The starting design is a 64-residue minibinder that lays two helices against its target, a stage 0 sporulation protein A homolog from Eubacteriales (possibly a single domain of it). Every structure and binding effect described here is predicted by computer, with nothing measured.

Target: MEKILVVEDDSILNKTLSYNLIEDGYIITSKFTAKSALKSIFECEFDLIILDINLPDKSGFELCNEIKGNYNIPIIFLTANDMECDMIKGYELGALDYITKPFNINIFKQKIKAFLNHLTIKQNKITIGMDILKLTFLSYLPI

Starting design: SDALDREVEEFGEEVQRRVAAVEANPPDPAPPKAISFRENVQLFMGFRNRYMRKARRRRARRAQ

Backbone model:
């Protein structure tokens, strides 16, 4: 059962995303600040982090850098506009994707499922050497 | 599940209270935060309406 951390300061949005993902069968942890998200990552294992760029205590980009420096957990950004999308594309951070607000909830759920399935395929193919120039940076995840 | 059904209903009541509070003291119309609030409420209400329709169907099937 995949465990997902949702980091979003707007409680209406955070709970809406979380309820939809719980309905899809994921185990969800909801945090509203970068500080509380980091504490949760230190205490628990996650298969995916959904991360808003605009958080009250620091930028989601700063949080992403901190996470990637210490953990190998894939991150999907929630973005508000094309400027933020361009900034995400400019970063050379592996296993990143994004979803632009406002979004269709069905498309959101489909992207999460597809991303987790793609990550599983990529991990299963590490030993067969398929299309991974970044193979040395992918950690073996306990399953 | 029954636990999720209850939580969605309870949060729906909280969202309605927040909408009422905004209607009583509307924010300035220009800021992006006012647009984000409306969009987030609409997203939740769409989920809630679909979710509660499924919940009513589950309850109807169990009553048979």
């Amino acid at each position: 059962m995949e465990k997902i951390l949702v980091v979003e300061d707007d409680s209406i949005l955070n709970k809406t995303l979380s309820y939809n993902l719980i309905e899809d069968g994921y185990i969800i942890t909801s945090k509203f600040t970068a500080k509380s998200a980091l504490k949760s990552i230190f205490e628990c294992e996650f298969d995916l982090i959904i991360l808003d760029i605009n958080l009250p205590d620091k930028s989601g980009f700063e949080l992403c850098n901190e996470i990637k420096g210490n953990y190998n957990i894939p991150i999907i950004f929630l973005t508000a506009n094309d400027m933020e999308c361009d900034m995400i594309k400019g970063y050379e951070l592996g296993a990143l994707d994004y979803i632009t607000k406002p979004f269709n909830i069905n498309i959101f759920k489909q992207k999460i499922k597809a991303f987790l399935n793609h990550l599983t395929i990529k991990q299963n193919k590490i030993t067969i050497g398929m299309d991974i120039l970044k193979l040395t940076f992918l950690s073996y995840l306990p399953i | 599940s029954d636990a999720l059904d209850r939580e969605v209903e309870e949060f729906g009541e909280e969202v309605q209270r927040r909408v009422a509070a905004v209607e009583a003291n509307p924010p300035d119309p220009a800021p992006p935060k006012a647009i984000s609030f409306r969009e987030n409420v609409q997203l939740f209400m769409g989920f809630r309406n679909r979710y509660m329709r499924k919940a009513r169907r589950r309850r109807a099937r169990r009553a048979q």

On the binder's first helix, L4, E7, V8 and F11 gather around target Y19, while F11, V15 and R18 cover target I12. On the second, N40 hydrogen-bonds to target D10, and L43, F44 and F47 lie along target T16, Y19 and N20. Binder R50 and K54 form salt bridges with target E23.

It seems from the prediction that the R18Q/F44Y mutant binds far less strongly than the starting design. Binder R18 hydrogen-bonds to target S11, which a shorter glutamine may not reach, and F44 rests against target T16 and Y19, where an added hydroxyl may not fit. The mutant cannot be placed reliably on the target, so its own contacts are unknown.

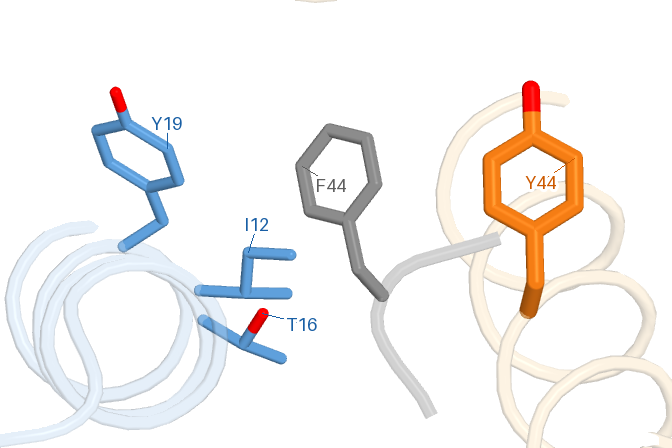
F44Y overlaid on the earlier pose, with the old side chain gray, the new one orange and target I12, T16 and Y19 blue. Only one of the repeated predictions is pictured each time, with dashes for its possible hydrogen bonds; only those that persist from model to model count as bonds in the text.

L43F/F47H is predicted to make the binder much worse than the start. Binder L43 meets target T16 and F103, and F47 meets target Y19 and N20. Extra bulk at the first site or a more polar ring at the second could disrupt this packing.

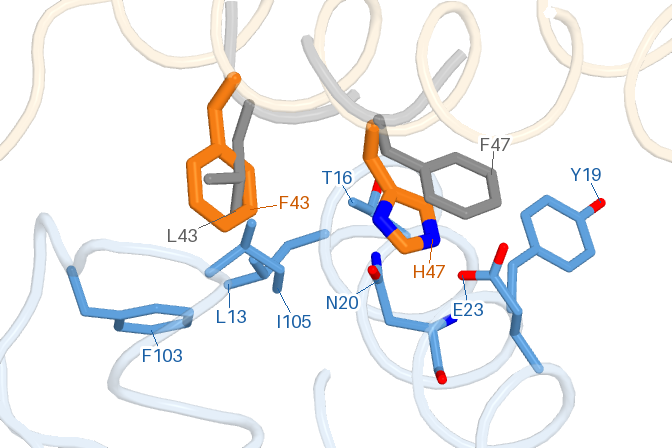
L43F/F47H overlaid on the earlier pose, near target T16, Y19, N20 and F103.

F11L/F44R, compared with the start, is predicted to reduce affinity sharply. Both of these binder phenylalanines touch target Y19, and F11 also spans target I12 and K15. Leucine offers less surface, and arginine brings charge into a largely nonpolar patch.

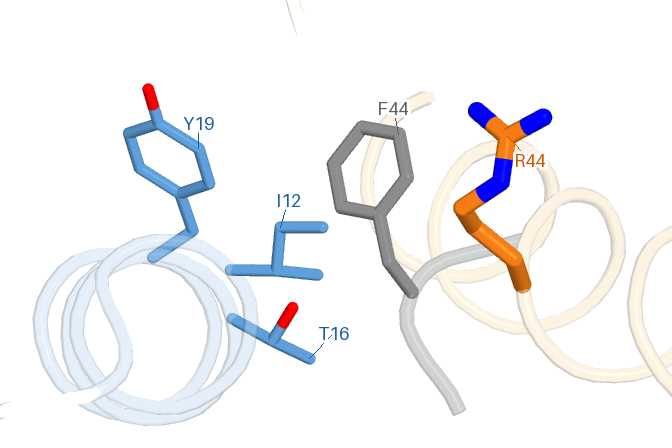
F44R overlaid on the earlier pose, near target I12, T16 and Y19.

Incorporating V41I/L43Q/R50Y is expected to lower affinity greatly. Binder V41 only grazes target I12, so the other edits are likelier causes. Glutamine makes position 43 polar, and tyrosine cannot keep R50's salt bridge to target E23, though it removes a positive charge near target K109.

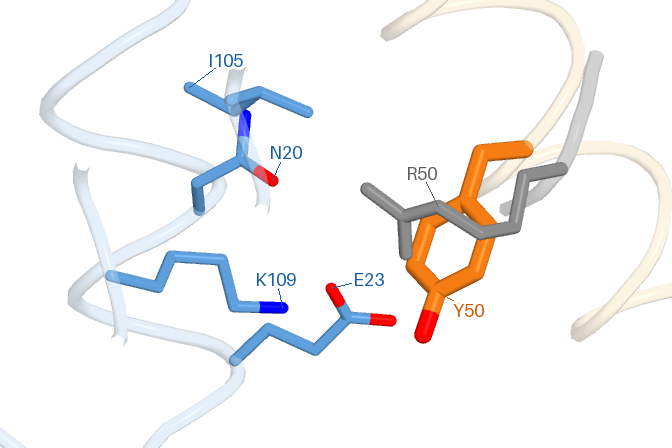
R50Y overlaid on the earlier pose, near target N20, E23 and K109.

With N40G/F47S in place, the binder is predicted to fall far short of the start. Glycine gives up N40's hydrogen bond to target D10 and its contact with target I12 and L13, and may loosen the helix. Serine leaves little to cover target Y19 and N20.

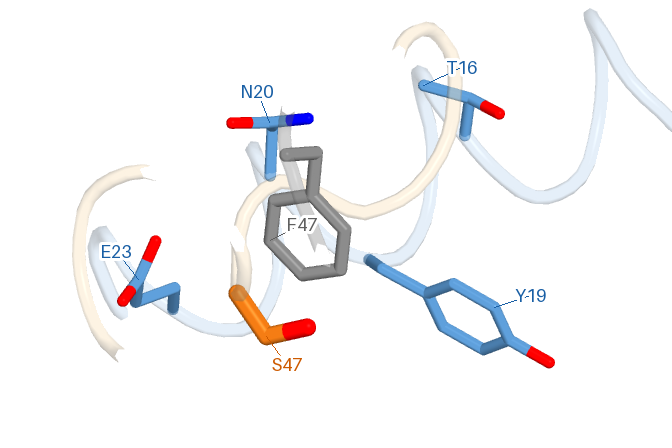
F47S overlaid on the earlier pose, near target T16, Y19, N20 and E23.

The L4F/E39Q mutant seems, as modelled, to bind more strongly than the start. Binder L4 touched only target Y19, whereas F4 also reaches target I22. Binder Q39 lies against target P102 just as glutamate did. The wider nonpolar contact is a plausible cause, though the lost charge may contribute. Both edits carry forward into the best design so far.

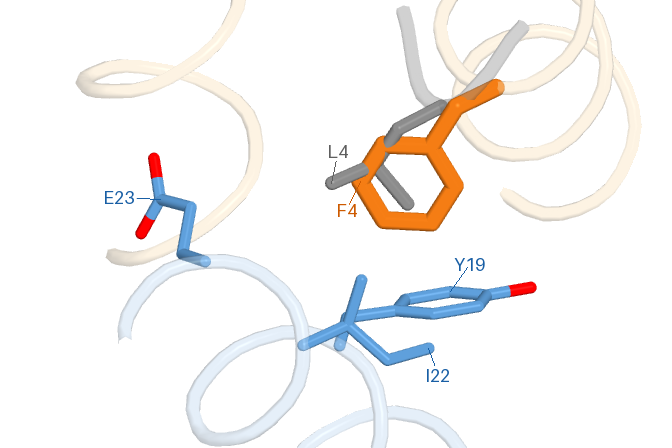
L4F beside target Y19, I22 and E23.

F4R/G12Y is computed to make binding much weaker than in the best design so far. Arginine replaces the ring lying against target Y19 and I22 with a flexible, charged chain. Binder G12 has no lasting target contact, but a tyrosine there might crowd the binder's own helices.

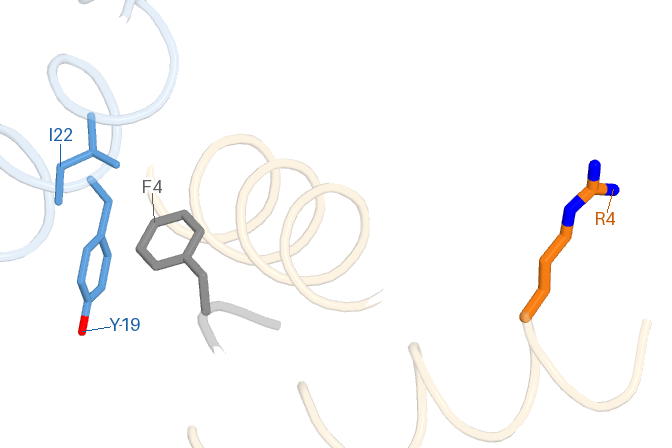
F4R overlaid on the earlier pose, near target Y19 and I22.

E7Q/F11K, relative to the best design so far, is predicted to cut affinity steeply. Glutamine could in principle keep binder E7's hydrogen bond to target Y19. Lysine looks more disruptive, removing the ring over target I12 and setting a positive charge near target K15.

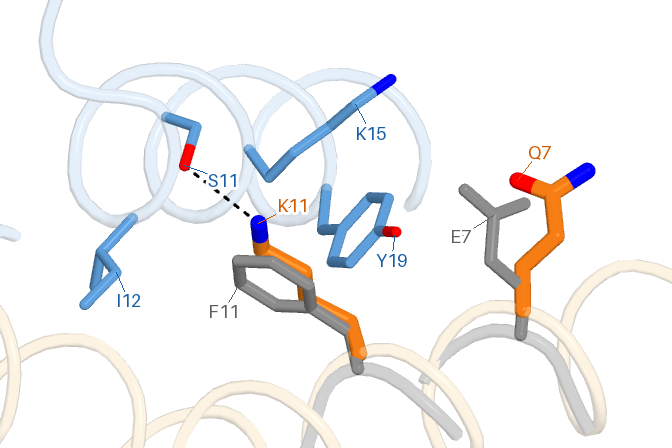
E7Q/F11K with target S11, I12, K15 and Y19.

Adding Q39I/N40W/K54Y is expected to weaken binding greatly. Tryptophan may be too large for binder N40's place among target D10, I12 and L13. Tyrosine also forfeits K54's salt bridge to target E23, while isoleucine changes the side chain facing target P102. Their separate costs are unknown.

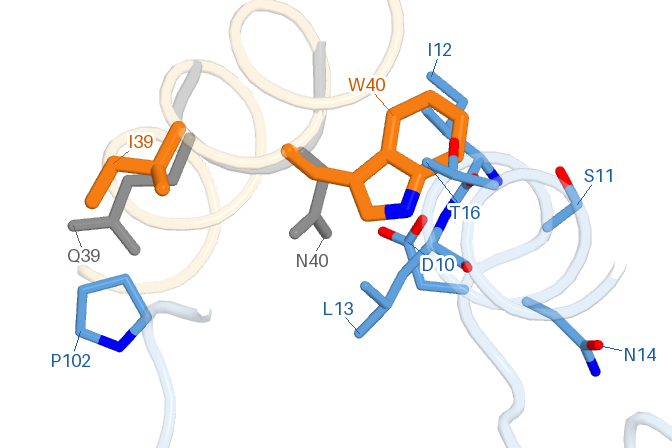
Q39I/N40W overlaid on the earlier pose, near target D10, I12, L13 and P102.

With R18Y/F47Y, the binder is predicted to trail the best design so far by a wide margin. A rigid ring may not reproduce binder R18's hydrogen bond to target S11. Position 47 gains only a hydroxyl near target Y19 and N20, but that cannot be judged apart from the other edit.

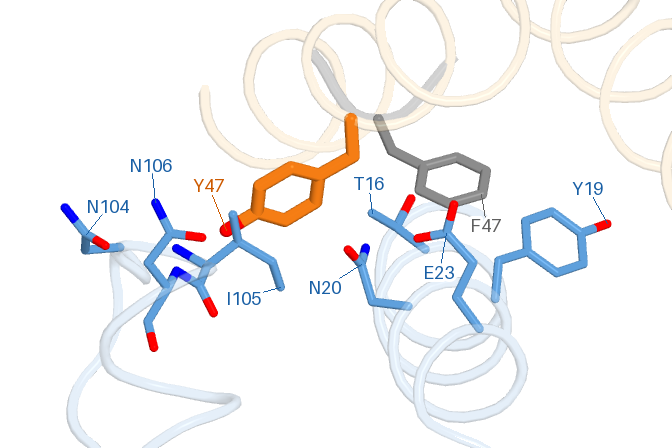
F47Y overlaid on the earlier pose, near target T16, Y19, N20 and E23.

The L43E/F44Y mutant appears in the model to bind far more weakly than the best design so far. Both edits add polar groups around target T16. Glutamate beside target F103 probably costs most, since burying an unpaired charge is unfavorable.

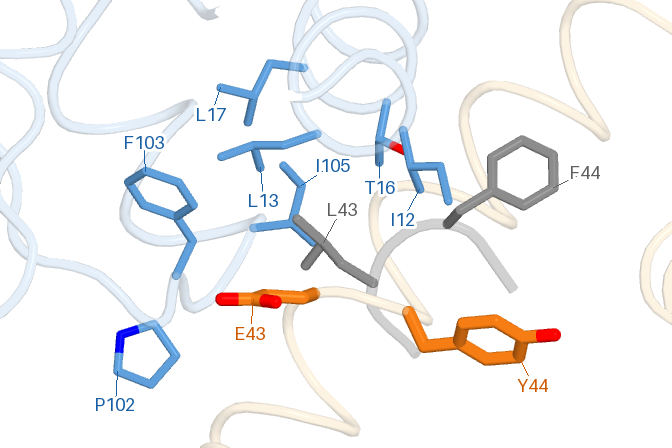
L43E/F44Y overlaid on the earlier pose, near target L13, T16 and F103.

V8I/S36A is predicted to make the binder better than the best design so far. Binder I8 keeps valine's contact with target Y19 and may fill the space more fully. Position 36 makes no sustained contact before or after, though alanine generally favors a helix. Elsewhere, binder E7 gains a salt bridge to target K15. Any of these could help, and both edits are kept.

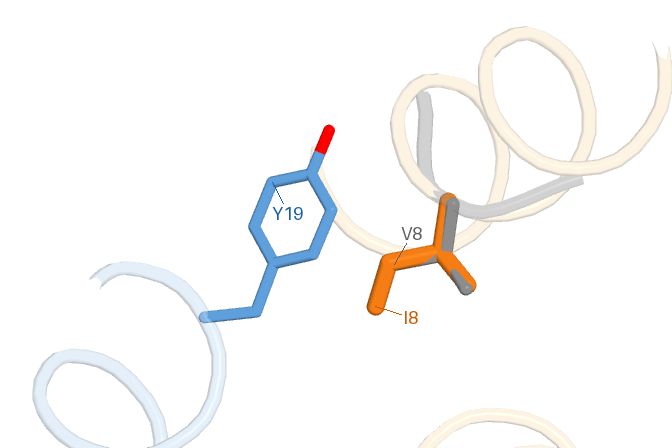
V8I beside target Y19.

E7K/Y51R, set against this new best design, is predicted to reduce affinity severely. Binder E7 pairs with target K15 and hydrogen-bonds to target Y19, so reversing its charge probably turns attraction into repulsion. Binder Y51 only brushes target E23 here, and any attraction arginine offers there does not rescue the mutant.

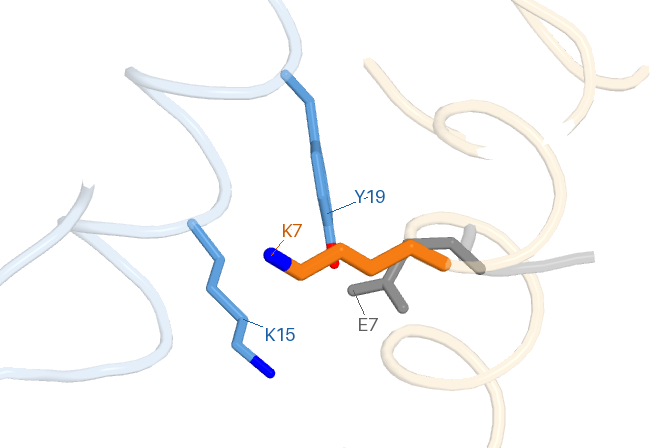
E7K overlaid on the earlier pose, near target K15 and Y19.

Incorporating F11I/L43Q/F47M should, by prediction, lower affinity greatly. The binder loses two rings that flank target Y19 and gains an amide facing target T16 and F103. Isoleucine and methionine are hydrophobic, but may not replace a flat aromatic face.

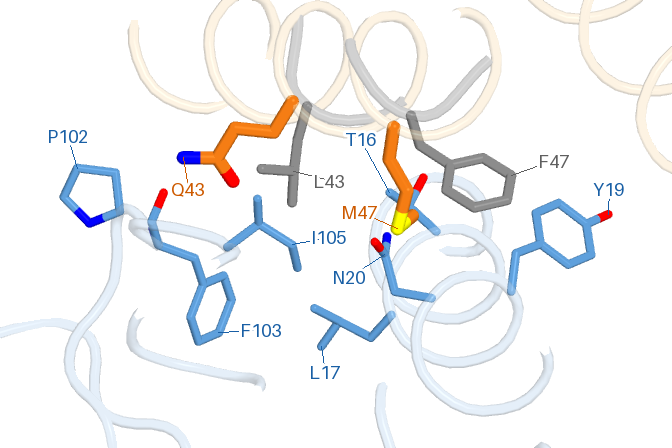
L43Q/F47M overlaid on the earlier pose, near target T16, Y19, N20 and F103.

With L43W/F47L in place, the binder is predicted to do far worse than the best design so far. Both side chains stay hydrophobic, which points to shape. Tryptophan may overfill the space by target T16 and F103, while leucine may cover too little of target Y19 and N20.

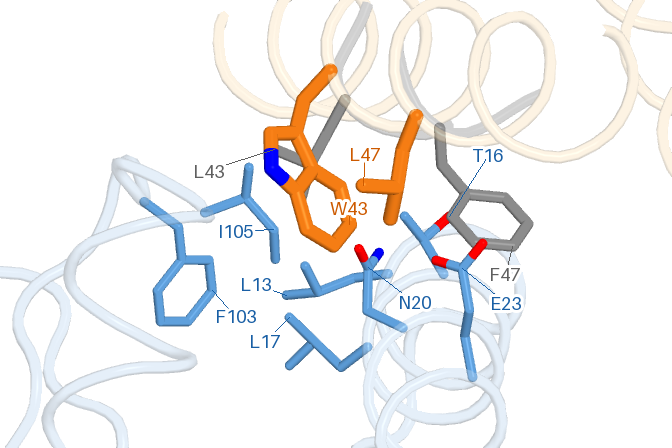
L43W/F47L overlaid on the earlier pose, near target T16, N20 and F103.

It seems that the P31S/L43M/R48Y mutant has a higher predicted affinity than the best design so far. Binder M43 keeps leucine's contacts with target T16 and F103 and adds target I105, suggesting that a slim, flexible, nonpolar chain suits this site. Binder positions 31, in the loop, and 48 stay clear of lasting target contact, so contacts cannot explain any part they play. Binder Y51 settles against target E23, while E7 loses its salt bridge to target K15. All three edits carry forward.

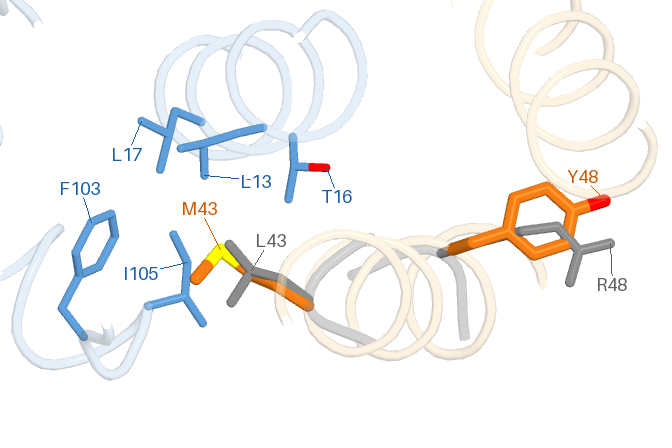
L43M/R48Y with target T16, F103 and I105.

F11W/R50Y is predicted to leave binding much weaker than in the best design so far. Binder F11 now lies against target I12 and K15, where tryptophan may be too bulky. Replacing R50 again removes its salt bridge to target E23 and may break its hydrogen bond to target N20.

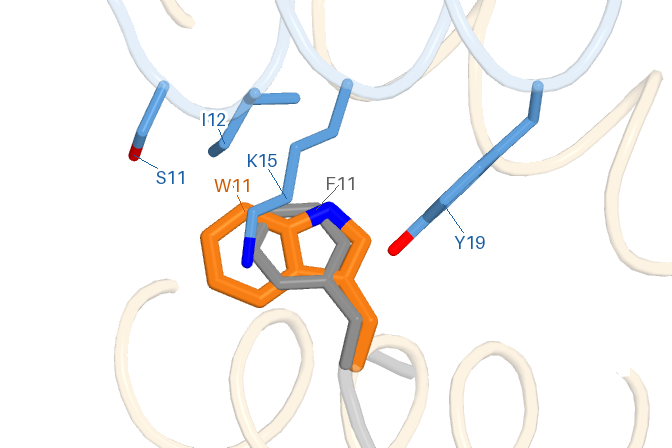
F11W overlaid on the earlier pose, near target I12, K15 and Y19.

The best design overall carries L4F/V8I/P31S/S36A/E39Q/L43M/R48Y. It is predicted to bind far better than the start, with a confidently modelled interface.

Final design: SDAFDREIEEFGEEVQRRVAAVEANPPDPASPKAIAFRQNVQMFMGFYNRYMRKARRRRARRAQ

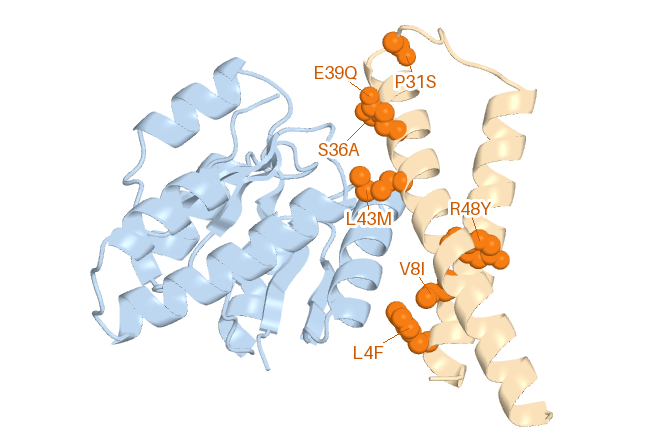
The final complex, with the target pale blue, the binder pale orange and side chains that differ from the start as orange spheres.

The predictions favor a binder that covers target I12, T16 and Y19 with closely fitted nonpolar side chains. Phenylalanine is favored at binder positions 11, 44 and 47, where every replacement came in a much poorer mutant. The predicted gains accompany modest extensions of this surface: binder F4 toward target I22, I8 against target Y19, and M43 toward target I105. Around it, the predictions favor keeping binder E7, R18, N40 and R50, which make polar bonds to target Y19, S11, D10 and N20/E23, respectively.

They disfavor positive charge at binder positions 4, 7, 11 and 44, polar or aromatic side chains at 43, and either glycine or tryptophan at 40. Every mutant combines several edits, so each single-position preference remains an inference.